A minibinder against a plant Mss4-like protein

The binder covered a patch of strands and adjoining loops on an Mss4-like protein from flowering plants. Acidic side chains lay scattered across this surface, among them a methionine, a proline and a tyrosine that offered nonpolar contact. Every structure and outcome below reflects how a prediction model saw the interface, and none was measured in a laboratory.

Target sequence: MVNYMLYISGELENLTNFQPRGGVDDPDFTYYFKLKCENCGEVTEKETCVSLNETLPLPKKGTTNLIQKCKFCKREGTVTMIPGRGSPLTNDSSETGKYAPLMVFDCRGYEPLDFAFSSGWKAESMEGTKFEDIDLSGGDFAEYDEKGECPVMISNVRAMFKVVDLSKKNL

Starting binder: QEIREMNLAQLEVKEQELRAELAQLGDSEADRRRARQIKMDLKAVEYLMKKHYEEIYARANGLV

Computed backbone of the complex, before any changes:
Amino acid sequence: MVNYMLYISGELENLTNFQPRGGVDDPDFTYYFKLKCENCGEVTEKETCVSLNETLPLPKKGTTNLIQKCKFCKREGTVTMIPGRGSPLTNDSSETGKYAPLMVFDCRGYEPLDFAFSSGWKAESMEGTKFEDIDLSGGDFAEYDEKGECPVMISNVRAMFKVVDLSKKNL
Amino acid sequence: QEIREMNLAQLEVKEQELRAELAQLGDSEADRRRARQIKMDLKAVEYLMKKHYEEIYARANGLV
Repeated sequence: MVNYMLYISGELENLTNFQPRGGVDDPDFTYYFKLKCENCGEVTEKETCVSLNETLPLPKKGTTNLIQKCKFCKREGTVTMIPGRGSPLTNDSSETGKYAPLMVFDCRGYEPLDFAFSSGWKAESMEGTKFEDIDLSGGDFAEYDEKGECPVMISNVRAMFKVVDLSKKNL
Repeated sequence: QEIREMNLAQLEVKEQELRAELAQLGDSEADRRRARQIKMDLKAVEYLMKKHYEEIYARANGLV
């Protein structure tokens, strides 16, 4: 079992607090990414989707968010989400190219890769105007902030999965 | 001339000019920076044109 932190970054013009619409632990936000089987190395053809509110029972006890059988080697693995470790991407962090942690994935039998930005994001302008229906499937977002009398933009969005040790206080 | 000072006819010309320039840009870093600025400028132009069209509609229907 390996814990992966999903980190996100992007270029925020006149925007801050870029995050899922319901916050960093949004139960309805859907994460899209591919899985690499640790037994045979095959990568899934389609992106897998998981969210905090979609759970499955495990044979013994507890729950998971995904149970996935490898189409090639038939081995079964799981992806379980662990909330509580994310933070929004701030304007200051984006200006220095930093990443914000978003969500931890406890992966058993799989390695996650190729996170895809889609819809369901929010951000706010530096003047406090809220943009709560941001779709990044096209790679960017631009709008006009009436209060700030200027345009706002998100572009060059990036993500990475990084192995983390949750027993440490600071990740 | 700053975009916020333009009338509707000027904004319509500006929109056409910005879209034409955007279509000619390549993948160099300088072109990427220019494209970002154009996309931001287009949002300002589009917003101001919308405000002008709303004013025209309101006058034509006796709302102002």

The binder met the target with its second helix, through R36, K39, M40, K43, A44 and Y47. Each design was built on, and compared with, the best one so far, called the template.

With K43R, in the second helix, predicted binding got worse. The lysine had rested against the target's A142 and E143, whereas the variant could not be placed reliably. Arginine kept the charge, so its broader tip may have been awkward here.

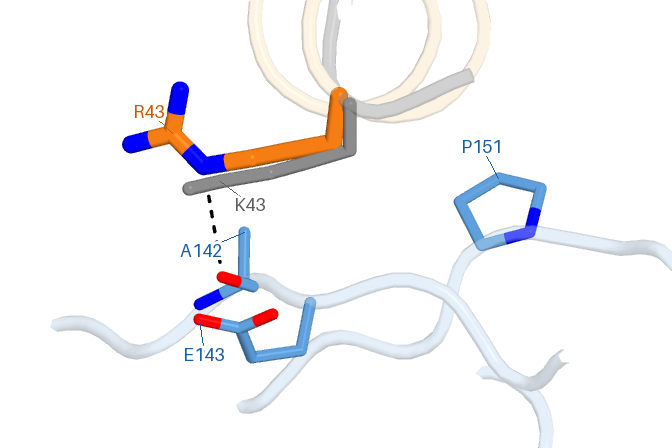
The binder's K43R beside target A142, E143 and P151, with the old side chain gray, the new one orange and target residues blue. The close-ups each come from a single predicted structure, whose polar contacts are dashed; a bond that most other predictions lack is treated as absent in the text.

The pairing of M40F with K43R hurt predicted binding. The binder's M40 had lain against target E13, P151 and M153, but the new complex was too uncertain to read. Since K43R had lost ground alone, the phenylalanine could not be judged.

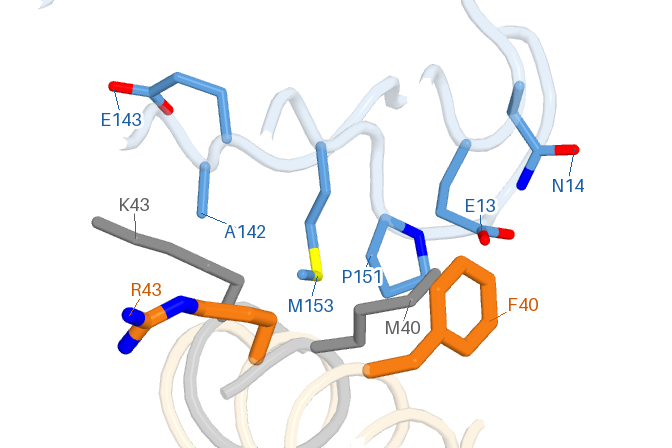
M40F and K43R near target E13, A142, E143, P151 and M153.

The variant carrying R36L and Y47M was predicted to bind less tightly than the template. R36 had formed salt bridges with target E11 and E13, while Y47 had leaned on target Y144 and E146 and hydrogen-bonded to the latter. No dependable pose emerged, but neither replacement could have supplied those polar bonds.

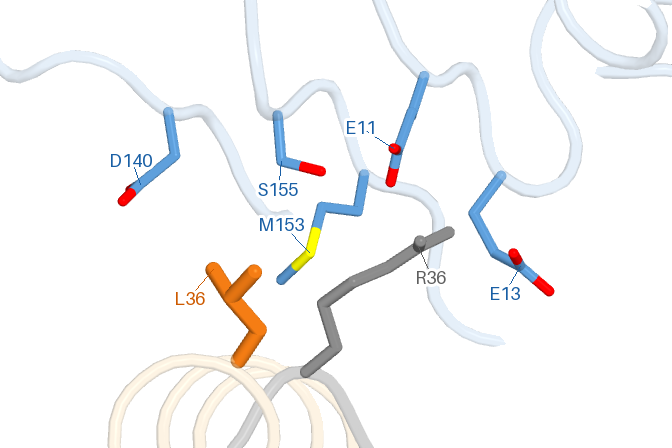
R36L near target E11, E13 and M153.

When it came to M40Q and A44S, predicted binding got far worse, and the binder's position became uncertain. Both swaps added polarity where the helix had covered nonpolar groups, M40 over target P151 and M153, and A44 over target Y144. Burying unpaired polar atoms may have been costly.

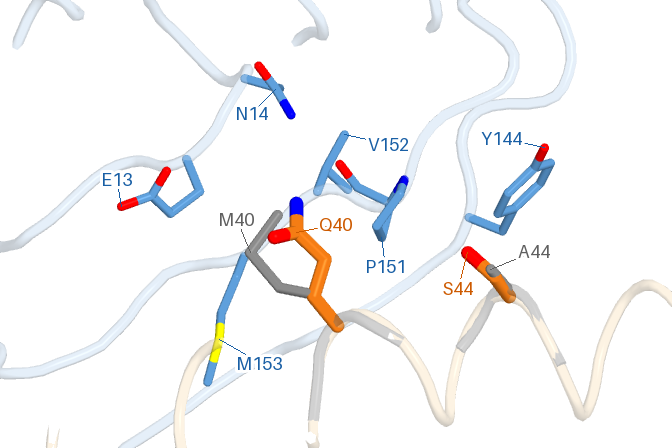
M40Q and A44S, laid onto the earlier pose, near target E13, Y144, P151 and M153.

The Y47R swap hurt predicted binding and left no trustworthy pose. Arginine could in principle have paired with target E146, but it apparently made a poor substitute for a ring that also lay against target Y144.

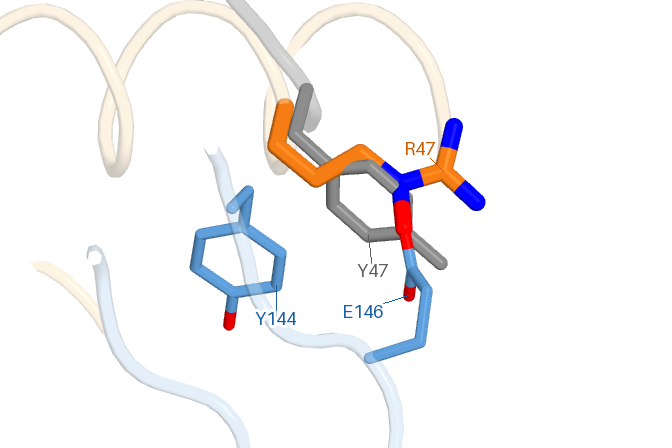
Y47R beside target Y144 and E146.

The K43A variant was predicted to bind more tightly than the template, and replaced it. Alanine still touched target E143, though no longer A142. Lysine had made no salt bridge there, so the swap perhaps shed a flexible charge that earned little, in favor of a residue well suited to a helix.

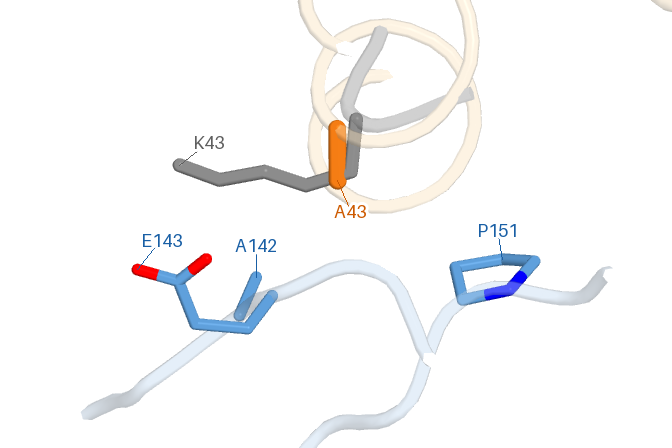
K43A beside target A142, E143 and P151.

With K39R and Y47R together, predicted binding got far worse, and no pose was convincing. The binder's K39 had formed a salt bridge with target D140 and touched M153. Y47R had already been unfavorable on the earlier template, so the share due to K39R was unclear.

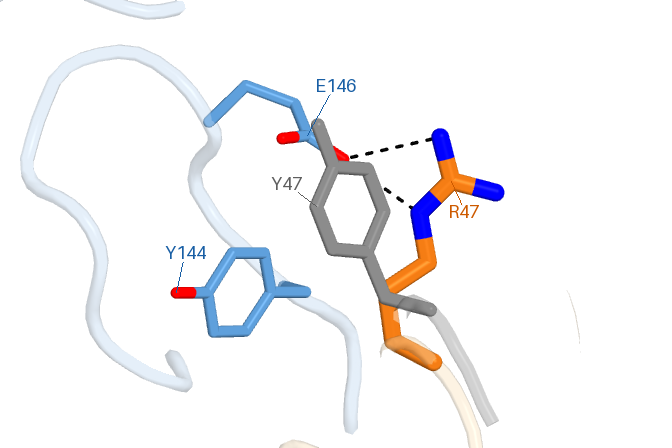
Y47R next to target Y144 and E146.

The combination of M40Y and A44T helped predicted binding and became the template. Y40 lay against target E13 and P151, giving up methionine's contact with M153, and T44 stayed on target Y144. The binder's A43 now reached P151, and its R4, in a loop, hydrogen-bonded to Y144 and the backbone of target E149, although R36 lost its salt bridge to E13. Rings often sit well on proline, and threonine offers a methyl group, but neither swap could be credited separately.

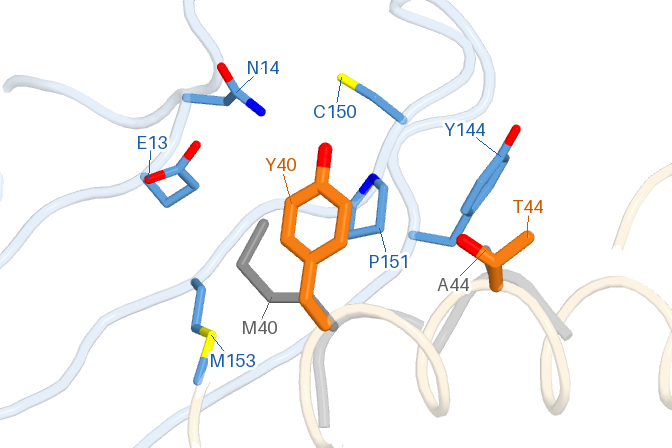
M40Y and A44T near target E13, Y144, P151 and M153.

The design with R4Y and K39A was predicted to bind about as tightly as the template, which was retained. Y4 kept arginine's hydrogen bonds and added contact with target Y144. A39 still met target M153 but lost the salt bridge to D140. Either a gain offset a loss, or neither mattered much.

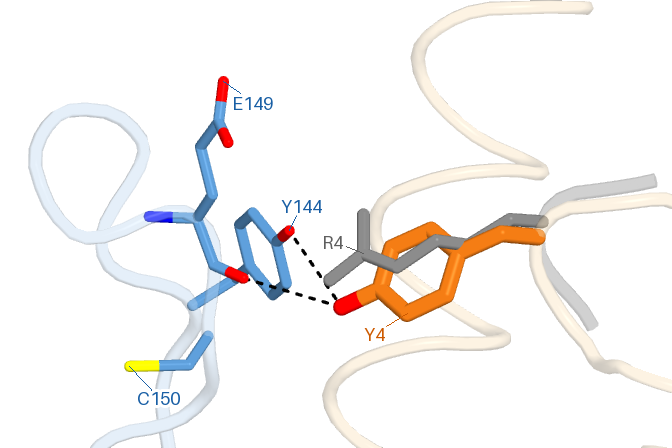
R4Y beside target Y144, E149 and C150.

For N61H, near the end of the second helix, predicted binding stayed about where it was. Neither side chain made lasting contact with the target, and the swap was not kept.

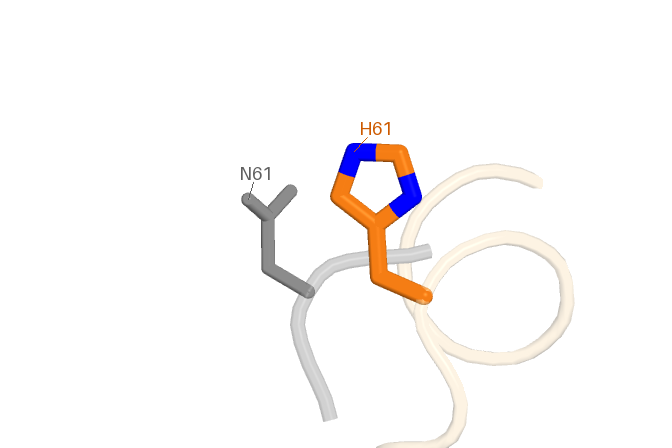
N61H, with no target residue close enough to be drawn.

Together, R4K and A43L were roughly neutral for predicted binding and were not adopted. Leucine extended its reach from target E143 and P151 to A142 and M153, and the binder's Y40 gained contact with M153 and a hydrogen bond to target N14. However, K4 lost the bond to target Y144, K39 left D140, and R36 left M153. Position 43 thus appeared to have room for a larger nonpolar group, with no net benefit in this pairing.

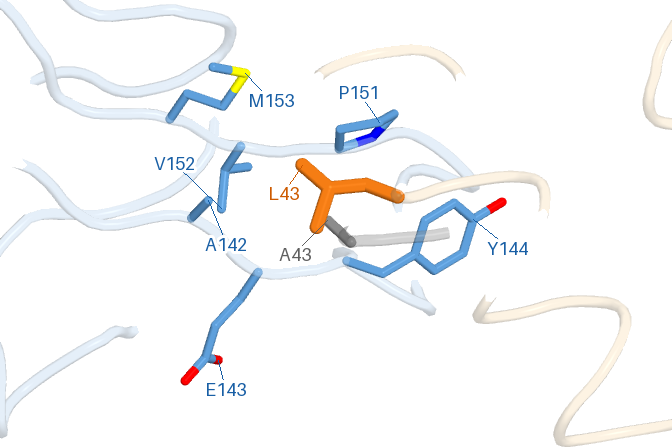
A43L among target A142, E143, P151 and M153.

The T44L variant was predicted to bind less tightly than the template. Leucine met target Y144 just as threonine had, so the contacts did not explain the loss. The space may have suited a smaller side chain.

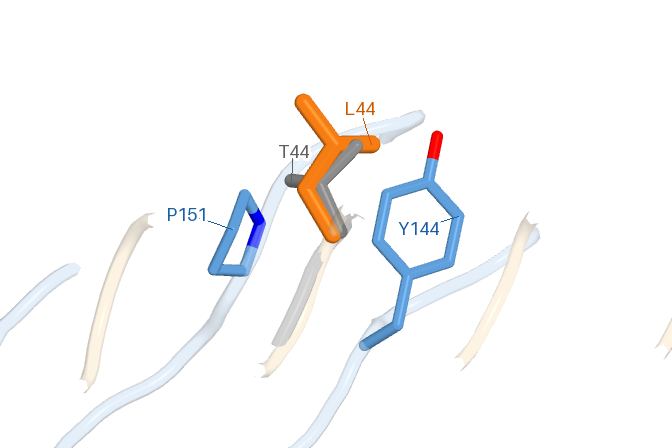
T44L beside target Y144 and P151.

With K39E and T44I, predicted binding got far worse. The salt bridge to target D140 gave way to two neighboring negative charges, and isoleucine touched target P151 instead of Y144. Target M153 also traded contact with the binder's R36 for Y40. Repulsion was a plausible cause, though the added bulk at position 44 may have contributed.

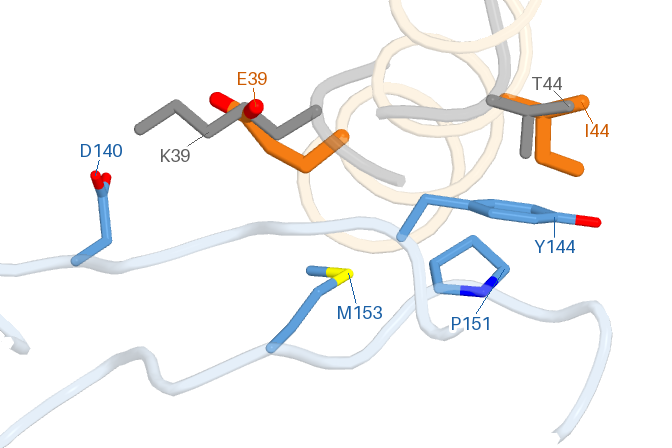
K39E and T44I near target D140, Y144, P151 and M153.

The Y40E swap hurt predicted binding severely. Glutamate still touched target P151 but brought its charge close to target E13, where the ring had rested. The binder's A43 shifted from P151 to A142, and R4 lost its bond to the E149 backbone. Repulsion and the missing ring probably both counted.

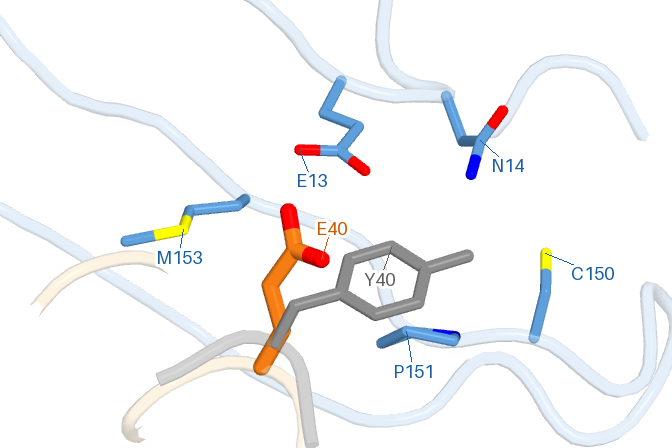
Y40E near target E13, P151 and M153.

The design bearing R32M and Y47L was predicted to bind far less tightly than the template, and its pose was unresolved. R32, earlier in the second helix, had hydrogen-bonded to target N156, and Y47 to target E146. Neither nonpolar replacement could do so, and their effects could not be separated.

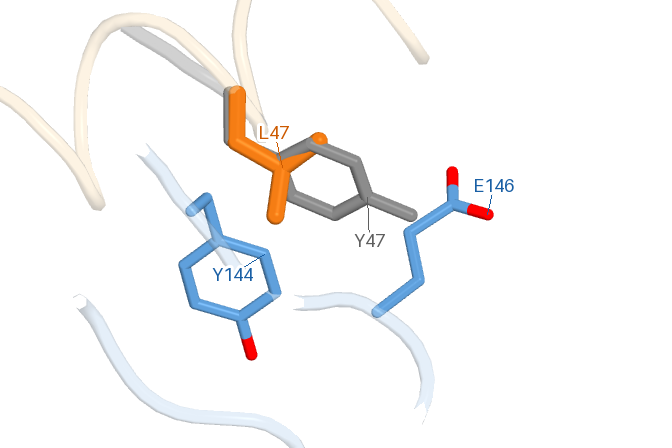
Y47L, laid onto the earlier pose, beside target Y144 and E146.

When it came to K39E and A43Q, predicted binding got far worse. E39 lost target D140 and only grazed M153, while Q43 met A142 and P151 in place of E143 and P151. The binder's R4 and R36 gained salt bridges to target E149 and E13 but lost their respective contacts with Y144 and M153. An acid at position 39 was again suspect, though glutamine may have shared the blame.

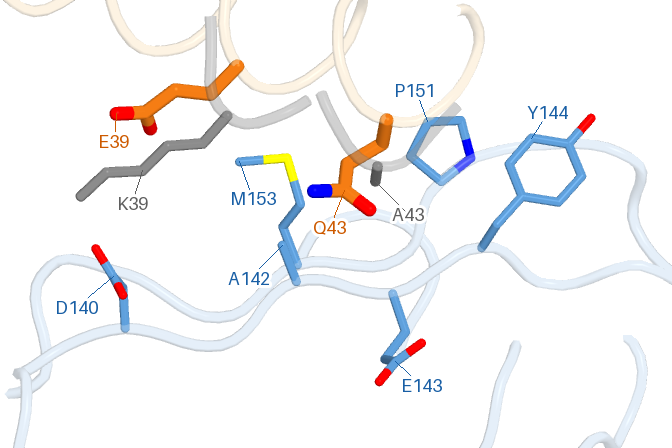
K39E and A43Q near target D140, A142, E143, P151 and M153.

The R4K and R36K swaps helped predicted binding and were carried into the template. R36 had paired only with target E11, whereas K36 bridged both E11 and E13 and kept the contact with M153. The binder's Y40 left E13, and K4 had no persistent partner on the target. The fuller charge pairing at position 36 was the likelier explanation, although that swap was never tried alone.

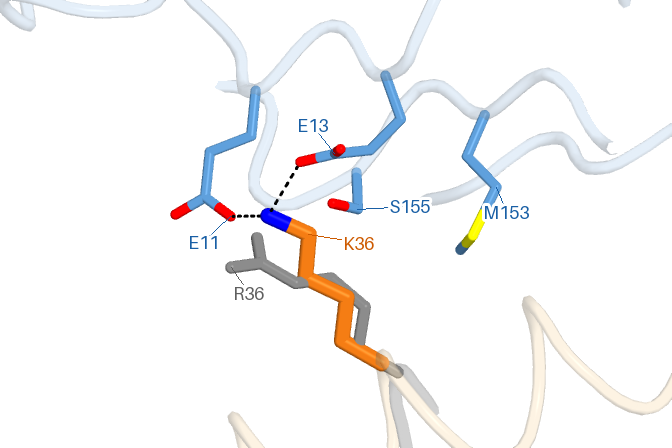
R36K beside target E11, E13 and M153.

The variant with Y40F and Y47M was predicted to bind far less tightly than the template. F40 kept tyrosine's contacts with target P151 and M153, and M47 still lay against Y144 and E146, but the hydrogen bond to E146 was gone. That loss fitted the other results at position 47, though a role for the Y40 hydroxyl could not be excluded.

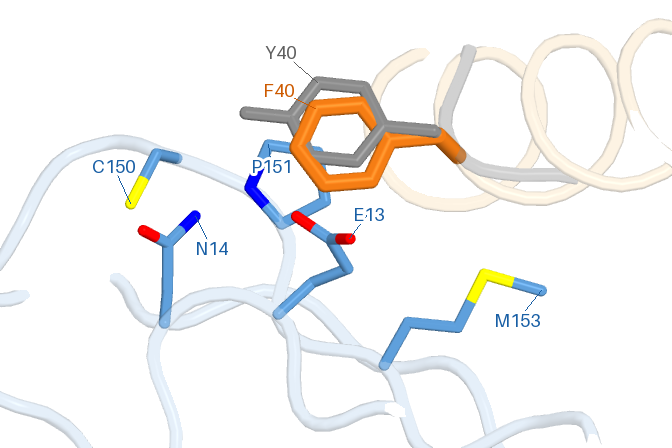
Y40F near target E13, P151 and M153.

The best design overall carried R4K, R36K, M40Y, K43A and A44T. Its interface was modelled with confidence, and it was predicted to bind far better than the starting binder.

Final binder: QEIKEMNLAQLEVKEQELRAELAQLGDSEADRRRAKQIKYDLATVEYLMKKHYEEIYARANGLV

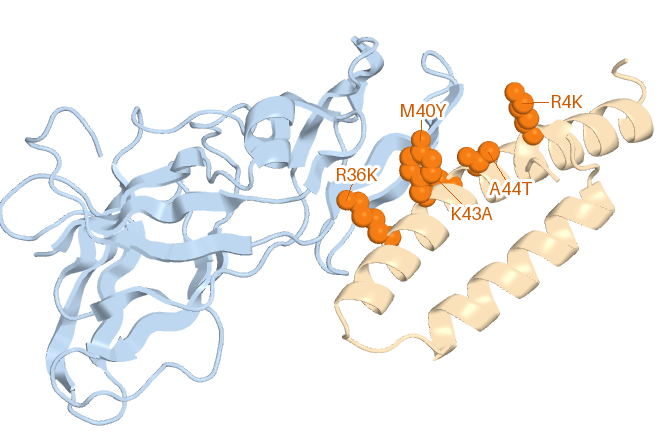
The final complex, with the target pale blue, the binder pale orange and side chains that differ from the start as orange spheres.

On this target, the predictions favored a helix with a compact, uncharged center flanked by positive charges. In the center, the binder's Y40 covered target P151 and M153, A43 met P151, and T44 met Y144. Position 43 did well with alanine and tolerated leucine in one pairing, while position 44 did best with threonine. Position 47 favored tyrosine, with its ring against target Y144 and its hydrogen bond to E146, and every design that replaced it fared worse.

Around that center, the binder's K36 paired with target E11 and E13, R32 with E11, K39 with D140, and K51 with E146, while positions 4 and 61 seemed to matter little. The predictions argued against acids at positions 39 and 40, arginine at 43 or 47, and larger aliphatic side chains at 44. Even on so acidic a surface, positive charge appeared useful chiefly where it could reach a partner.